Biochemist: Which surface of the target, UPF0235 protein SAMN05444272_3700, does this nanobody cover?

The target sequence is: MSGAAKPWRLSGDDILIDVRLTPKAAKDGVDGLEILSDGRPVLKARVRAVPEKGAANKALTQLMAKTLGLPKSAVALDSGSTSRLKTLRIANPDADTQAQLDALCAEPSS

The starting binder is: QVQLVESGGGLVQAGGSLRLSCAASGSLADVYRAGWYRQAPGKQRELVAAIYLDGRIAYADSVKGRFTLSRDNAKNTVYLQMNSLKPEDTAVYYCNVVDDGEYWGQGTQVTVSS

The predicted pose of the binder on its target:
């Protein structure tokens, strides 16, 4: 799983993560790596929240913090506020954050 | 707010074992991450072991196969069983819990003599 098909990259001291979000899902969850038709890798994520007034975006940032074991304030939306394709920014990532992102890309959680 | 109380540190000869405990004042069942960091003098704090909400457990490469992280949700306690200790494991060990915020214990000294 390491190598070219990563939905995340370093940006200075931060990490950027590309995500495809499905709102109004039955459960919140991060569902692994997807390669879009144009070749871009993304993490799939589902949230129960509706896609209104930023609720789905807030739910996504909280879901990602929860999944990566980071404080809520460490994860923010970088772009894609009105799009299903979003970029999240992790500020001051933990030493283990890259390994956890790679594990999420490898397939369903163990 | 969650309070974390560590115990189990001390002085041990190389090759020995210690078990660290971290008792939380609240439930650990739904936290995003719980585990242990360590910091030796003059070095950066590093992750030792963590358990995530979905049950994943991560270990630093330097401790894999020697340390075992476990959690007892009924007692709101996280344990670190440290076997085959080496002098380079000497550090202050900190319990760490993450949910909406981040919480740290006071730290417990582990000293491994040769």
């Amino acid at each position: 799983m390491s190598g070219a098909a990563k939905p995340w990259r370093l940006s200075g001291d931060d990490i950027l993560i590309d995500v495809r979000l499905t709102p109004k899902a039955a459960k919140d969850g991060v569902d692994g790596l997807e390669i879009l038709s144009d070749g871009r890798p993304v993490l799939k994520a589902r949230v129960r929240a509706v896609p209104e007034k930023g609720a789905a975006n807030k739910a996504l940032t909280q879901l990602m913090a929860k999944t990566l074991g980071l404080p809520k304030s460490a994860v923010a939306l970088d772009s894609g506020s009105t799009s299903r394709l979003k970029t999240l920014r992790i500020a001051n990532p933990d030493a283990d954050t890259q390994a956890q992102l790679d594990a999420l890309c490898a397939e369903p959680s163990s | 707010q969650v309070q974390l109380v560590e115990s189990g540190g001390g002085l041990v000869q190389a090759g020995g074992s210690l078990r660290l405990s971290c008792a939380a004042s609240g439930s650990l069942a739904d936290v995003y991450r719980a585990g242990w960091y360590r910091q030796a003098p003059g070095k950066q704090r590093e992750l030792v072991a963590a358990i995530y909400l979905d049950g994943r457990i991560a270990y630093a490469d330097s401790v894999k196969g020697r340390f075992t992280l476990s959690r007892d949700n009924a007692k709101n306690t996280v344990y670190l069983q440290m076997n085959s200790l080496k002098p380079e494991d000497t550090a202050v060990y900190y319990c760490n819990v993450v949910d909406d915020g981040e919480y740290w214990g006071q730290g417990t000294q582990v000293t491994v003599s040769s």

Structural biologist: It covers a helix end and the adjoining loop, from target Ala65 to Lys72, and a second stretch bearing target Asp94, Asp96 and Gln100. Numbering runs sequentially along each chain, without an antibody scheme. None of these binders has been made or assayed, so structures and outcomes alike are predictions. Each mutant is compared with the parent sequence, meaning the best binder so far.

Biochemist: What does R33T+Y52N+R56K+A58G do to the binder?

Structural biologist: Predicted binding is far weaker. In the parent sequence, Arg33 in CDR1 forms a salt bridge with target Asp94, while Tyr52 and Arg56 in CDR2 hydrogen-bond to target Asp96 and Gln100, respectively. Binder Ala58 only grazes the surface. The mutant cannot be placed reliably, and no single swap can be blamed.

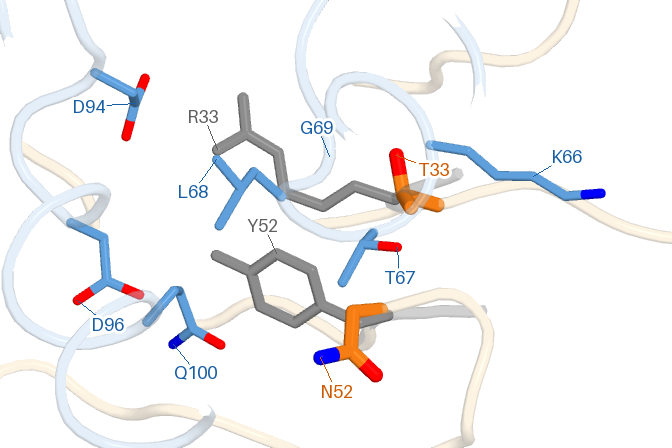
Y52N+R33T overlaid on the parent pose near target Asp94, Asp96 and Gln100, with old side chains gray, new ones orange and target residues blue. Each close-up shows one of several predicted models, with close polar atoms joined by dashes; only those that persist from model to model count as bonds in the text.

Biochemist: How about R33L+L53P+R56N?

Structural biologist: This also gives far weaker predicted binding, with no dependable pose. Leucine cannot replace the charge of binder Arg33, and proline may distort CDR2 where Leu53 rests against target Lys66.

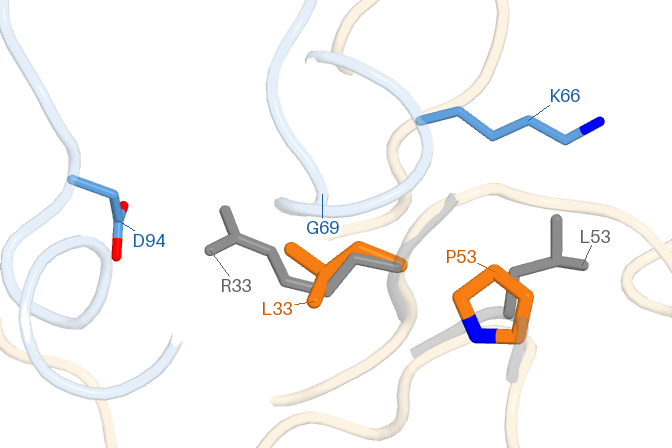
R33L+L53P overlaid on the parent pose near target Lys66, Gly69 and Asp94.

Biochemist: And R33N+R56I+E102S?

Structural biologist: Binding is predicted to be much weaker, and the placement is uncertain. Binder Arg56 normally hydrogen-bonds to both target Gln100 and the backbone of target Thr67, which an isoleucine side chain cannot do. The effect of changing binder Glu102, against target Pro71, cannot be separated from losing both arginines.

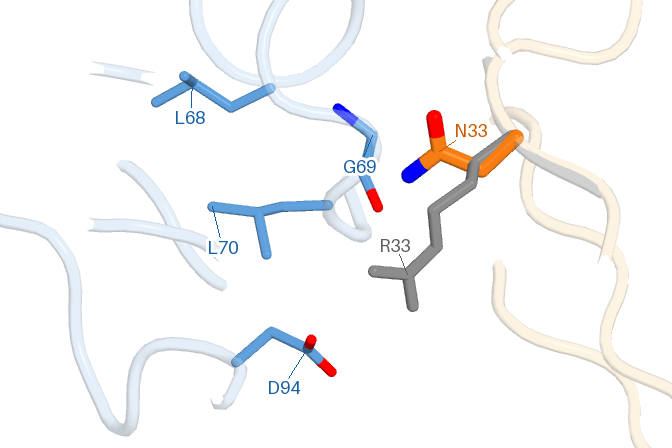
R33N overlaid on the parent pose near target Gly69 and Asp94.

Biochemist: What happens with Y32L+R33Y+D54W+A58I?

Structural biologist: Predicted binding weakens sharply. Binder Tyr32 ordinarily lies against target Ala65, Lys66 and Gly69, whereas binder Asp54 has no steady partner. Removing that ring and the neighbouring positive charge plausibly hurts, but no clear pose emerges to check this.

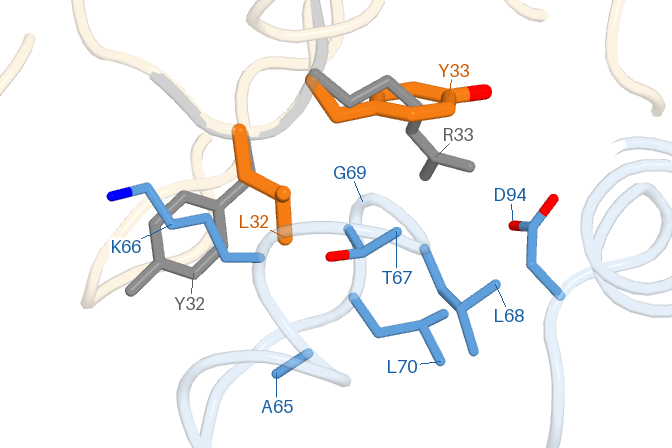
Y32L+R33Y overlaid on the parent pose near target Ala65, Lys66 and Asp94.

Biochemist: What about Y32L+Y52I+R56F?

Structural biologist: It is far weaker in predicted binding and has no settled pose, even with binder Arg33 intact. The new hydrophobic side chains in CDR2 cannot supply the hydrogen bonds to target Thr67, Asp96 and Gln100, which may explain the loss.

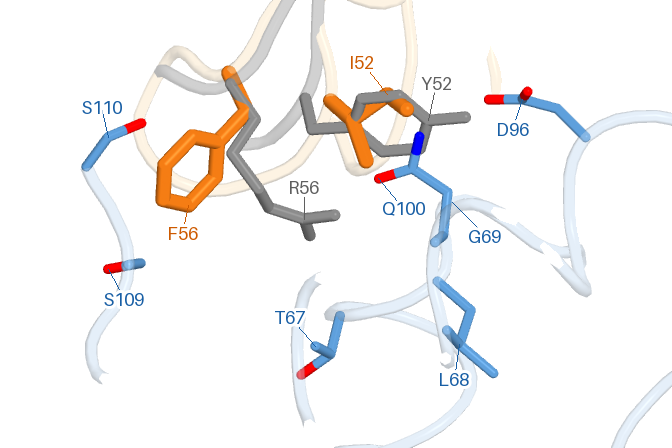
Y52I+R56F overlaid on the parent pose near target Thr67, Asp96 and Gln100.

Biochemist: How does Y32T+A58Y fare?

Structural biologist: Predicted binding is weaker. The smaller binder Thr32 keeps target Lys66 but loses target Ala65 and Gly69, and binder Val98 also leaves that glycine. Binder Tyr58 now meets target Asp96 and Ala99, and binder Arg33 gains a salt bridge to target Asp96, but these apparently do not compensate.

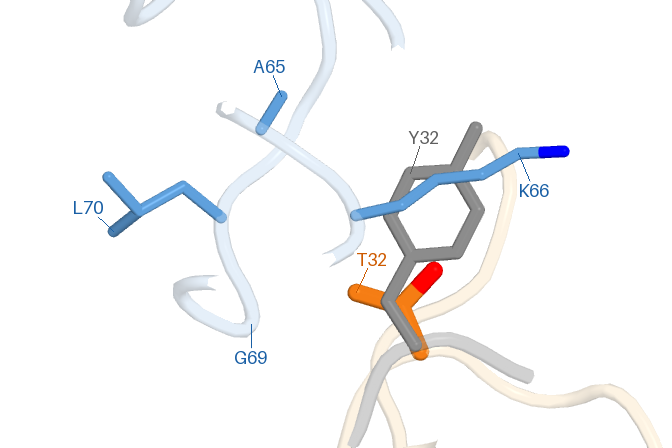
Y32T beside target Ala65, Lys66 and Gly69.

Biochemist: And Y32E+R56Y?

Structural biologist: The prediction is much weaker binding, without a trustworthy pose. Glutamate might seem suited to target Lys66, but it lacks the broad ring of binder Tyr32, and tyrosine may not reproduce the hydrogen bonds of binder Arg56.

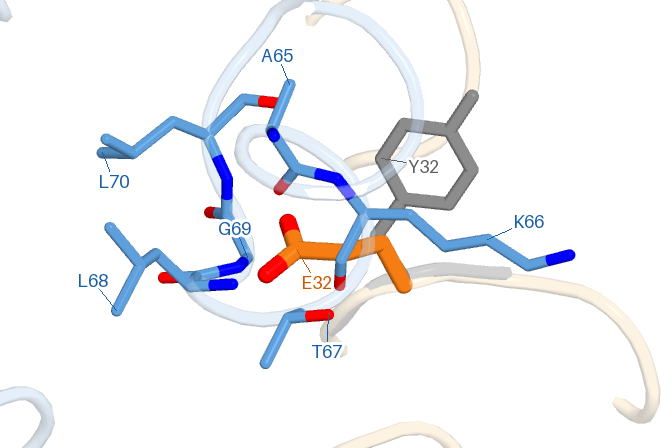
Y32E overlaid on the parent pose near target Ala65, Lys66 and Gly69.

Biochemist: What comes of L53F+D100E?

Structural biologist: Predicted binding is stronger, and this becomes the parent sequence. Binder Phe53 lies against target Lys66 as leucine did, offering a flat ring to the lysine's hydrocarbon stem. In CDR3, Glu100 keeps the backbone-to-backbone hydrogen bond with target Lys72 and now also packs against it, perhaps through its extra length. Either swap could be responsible, and the gain comes despite binder Tyr32 losing touch with target Gly69.

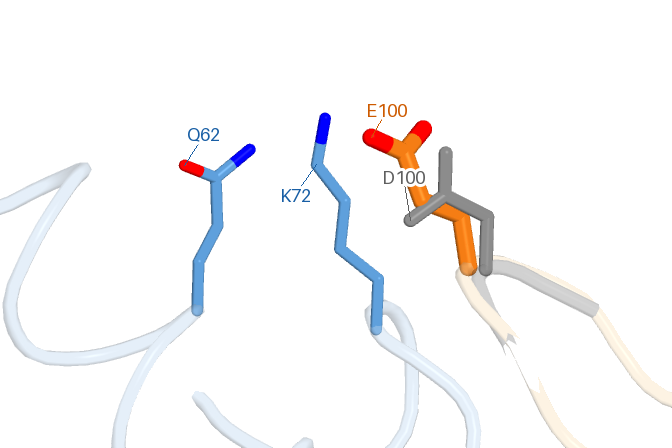
D100E beside target Gln62 and Lys72.

Biochemist: What does Y32R+R56K+V98L+E100Q do?

Structural biologist: It makes predicted binding far weaker and leaves the pose unresolved. Adding a positive charge near target Lys66 while removing a negative one near target Lys72 is probably unfavorable. Leucine may also fit poorly where binder Val98 meets target Gly69, Leu70 and Pro71.

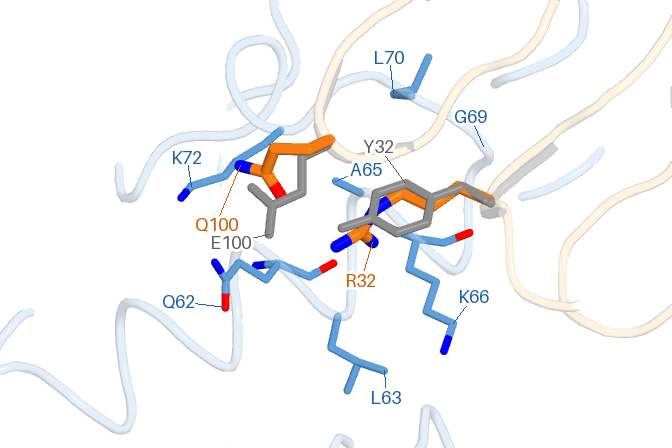
Y32R+E100Q overlaid on the parent pose near target Lys66 and Lys72.

Biochemist: And Y52W+V98G+E100Y+G101N?

Structural biologist: Much weaker binding is predicted, with no reliable placement. Glycine removes the binder side chain covering the target loop, and tryptophan may crowd the spot where binder Tyr52 meets target Leu68, Gly69 and Gln100.

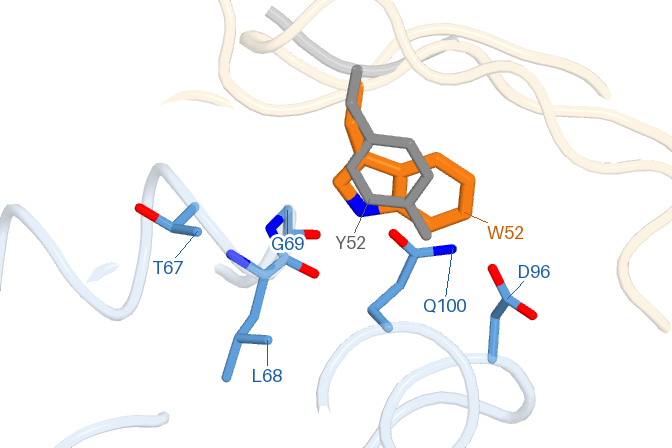
Y52W overlaid on the parent pose near target Leu68, Asp96 and Gln100.

Biochemist: How about Y52N+F53Y+D99S?

Structural biologist: Binding is predicted to be stronger, and all three swaps carry forward. Binder Asn52 trades tyrosine's packing and its bond to target Asp96 for a hydrogen bond to target Gln100, a natural pairing of amides. Binder Tyr53 stays on target Lys66, and binder Ser99 only brushes the surface. Elsewhere, binder Asp30 gains a salt bridge with target Lys66 and binder Ala58 settles against target Asp96, suggesting a small shift in fit. Y52N was also in the first mutant, so a swap cannot be judged from one combination.

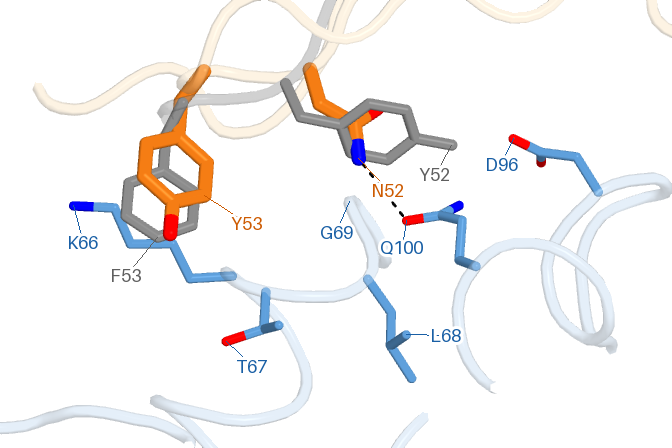
Y52N+F53Y beside target Lys66, Asp96 and Gln100.

Biochemist: What happens with Y32L+Y53L+E100D?

Structural biologist: Predicted binding becomes far weaker, and the pose is uncertain. Both aromatic rings against target Lys66 are gone. Binder Leu53 and Asp100 were compatible with a defined pose at the start, which casts suspicion on Y32L without isolating it.

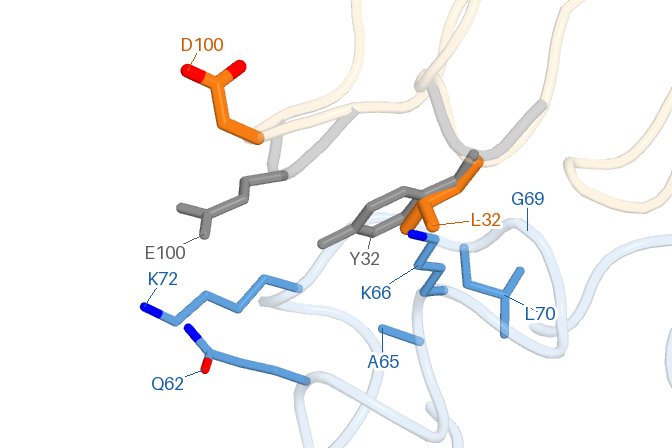
Y32L+E100D overlaid on the parent pose near target Ala65, Lys66 and Lys72.

Biochemist: And Y53F+G55D+G101E+E102S?

Structural biologist: This mutant has stronger predicted binding and becomes the parent sequence. The contacts do not explain why. Binder Phe53 still meets target Lys66, binder Asp55 has no steady partner, and target Pro71 is grazed by binder Glu101 and contacted by binder Ser102, much as before.

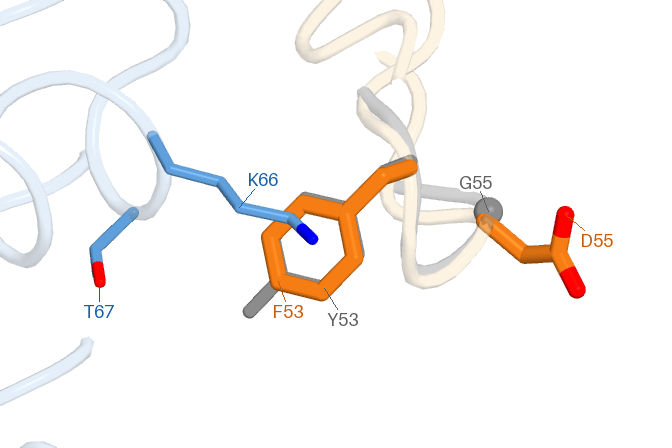
Y53F+G55D with target Lys66 and Thr67.

Biochemist: How does N52Q+R56H+S99L fare?

Structural biologist: Its predicted binding is far weaker. The shorter binder His56 loses the hydrogen bonds to target Thr67 and Gln100. The binder also loses its Asp30 salt bridge and the packing of Leu47 and Ala58 against target Ala95 and Asp96, respectively. New hydrogen bonds, from binder Gln52 to the backbone of target Gly69 and between the backbones of binder Leu99 and target Lys72, apparently fall short of repaying this.

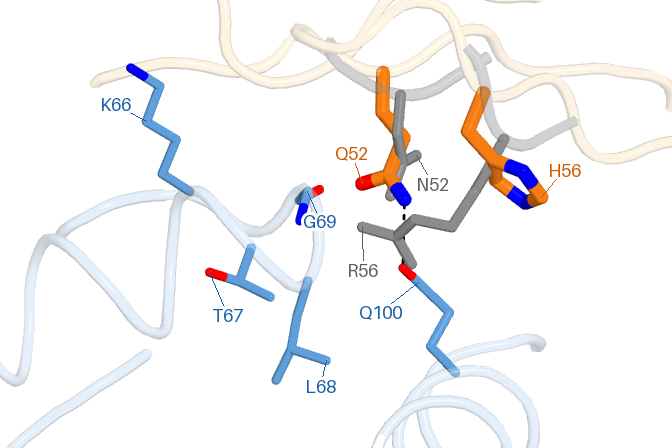
N52Q+R56H with target Thr67, Gly69 and Gln100.

Biochemist: What about Y32F+R33Y+S102T?

Structural biologist: Predicted binding is much weaker, with no convincing pose. In this parent sequence, Arg33 bridges to both target Asp94 and Asp96. Neutral tyrosine cannot, which seems a likelier cause than the two conservative swaps.

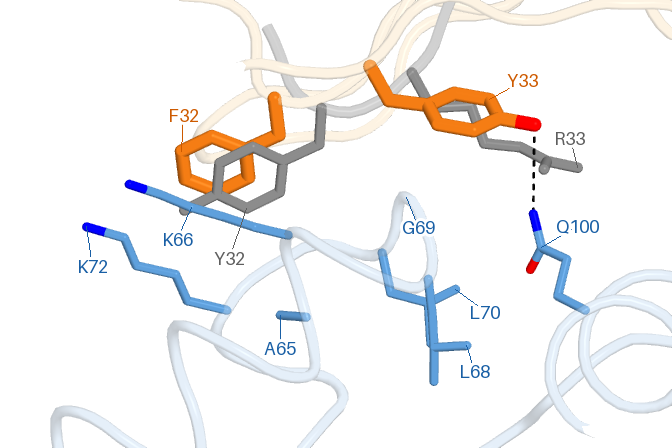
R33Y+Y32F with target Ala65, Lys66 and Gly69.

Biochemist: And D30N+R33S+E100I?

Structural biologist: The expected result is far weaker binding, and the mutant cannot be placed with confidence. All three swaps remove salt bridges: binder Asp30 with target Lys66, binder Arg33 with the two target aspartates, and the one binder Glu100 now makes with target Lys72.

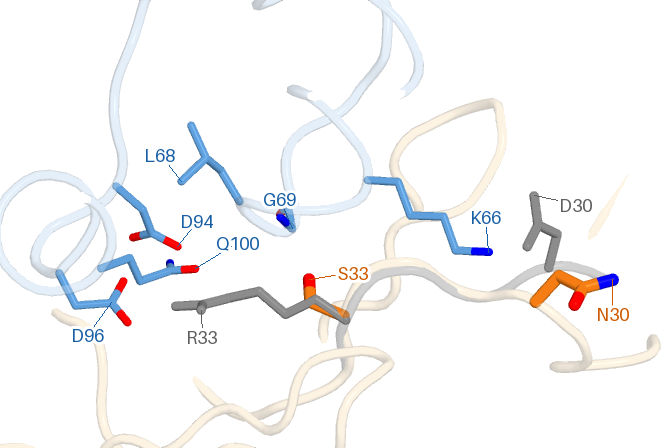
R33S+D30N overlaid on the parent pose near target Lys66, Asp94 and Asp96.

Biochemist: What does R56H+S99Y+E100Y give?

Structural biologist: Far weaker predicted binding, again without a clear pose. Histidine probably cannot reach the partners of binder Arg56, and the tyrosines add bulk to CDR3 while removing the charge paired with target Lys72.

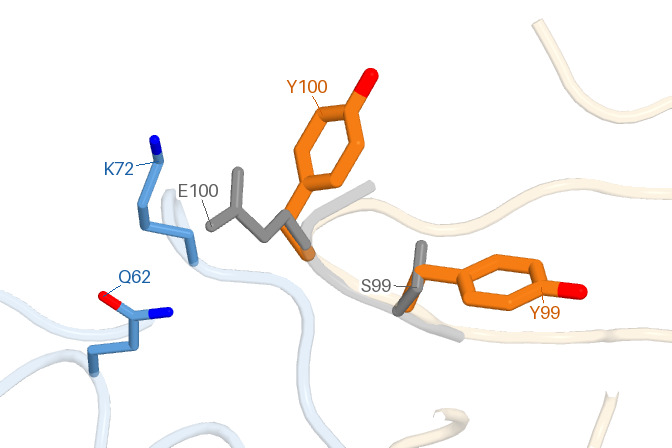
E100Y+S99Y overlaid on the parent pose near target Gln62 and Lys72.

Biochemist: How about R33K+F53H?

Structural biologist: Binding is predicted to be far weaker. Binder Lys33 keeps target Gly69 and Asp94 but loses target Asp96, perhaps because one amino group cannot span what arginine's broad guanidinium does. Binder His53 still touches target Lys66, yet binder Asp30 loses its bridge to that lysine, and framework Tyr37 loses its hydrogen bond and packing with target Asp94. Either swap may contribute.

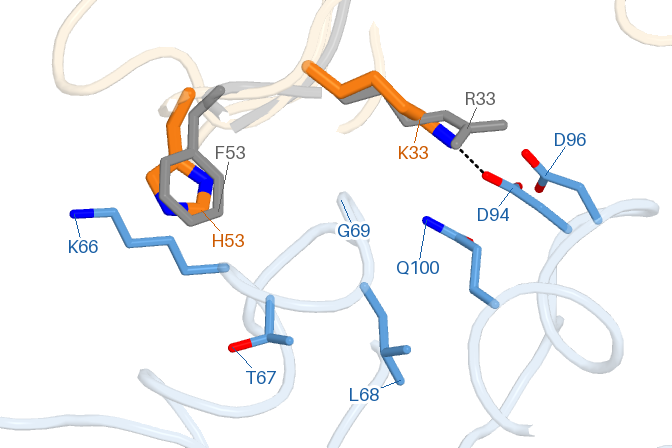
R33K+F53H with target Lys66, Asp94 and Asp96.

Biochemist: Which design comes out best overall?

Structural biologist: The one carrying Y52N+L53F+G55D+D99S+D100E+G101E+E102S relative to the start. Its predicted binding is far stronger than the starting binder's, and its interface is modelled with confidence.

Its sequence is: QVQLVESGGGLVQAGGSLRLSCAASGSLADVYRAGWYRQAPGKQRELVAAINFDDRIAYADSVKGRFTLSRDNAKNTVYLQMNSLKPEDTAVYYCNVVSEESYWGQGTQVTVSS

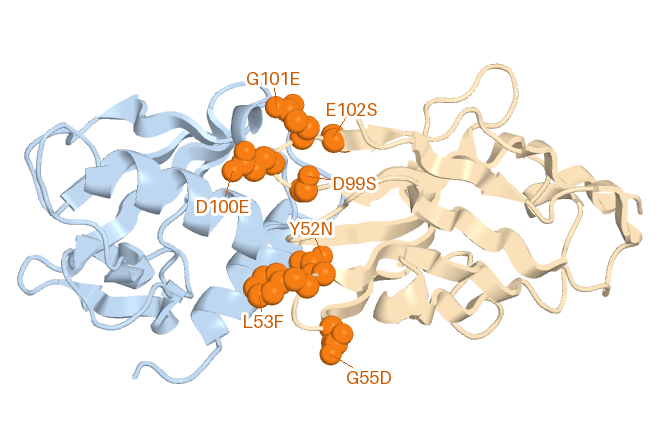
The whole final complex, with the target pale blue, the binder pale orange and side chains that differ from the start as orange spheres.

Biochemist: So what does this target want from a binder?

Structural biologist: The predictions favor matched charges around a snugly covered loop. Binder Arg33 pairs with target Asp94 and Asp96, while binder Asp30 and Glu100 pair with target Lys66 and Lys72. Binder Arg56 and Asn52 hydrogen-bond to target Gln100, the arginine also reaching the backbone of target Thr67. Aromatic rings at binder positions 32 and 53 suit the helix end, and compact binder Val98 covers target Leu70 and Pro71. Framework Tyr37 and Leu47, never varied, line the target's acidic stretch.

They disfavor replacing binder Arg33 or Arg56, even with lysine, or giving up binder Tyr32 or Val98. Every mutant that does so has weaker predicted binding, although each also carries other swaps, so the importance of any one position remains an inference.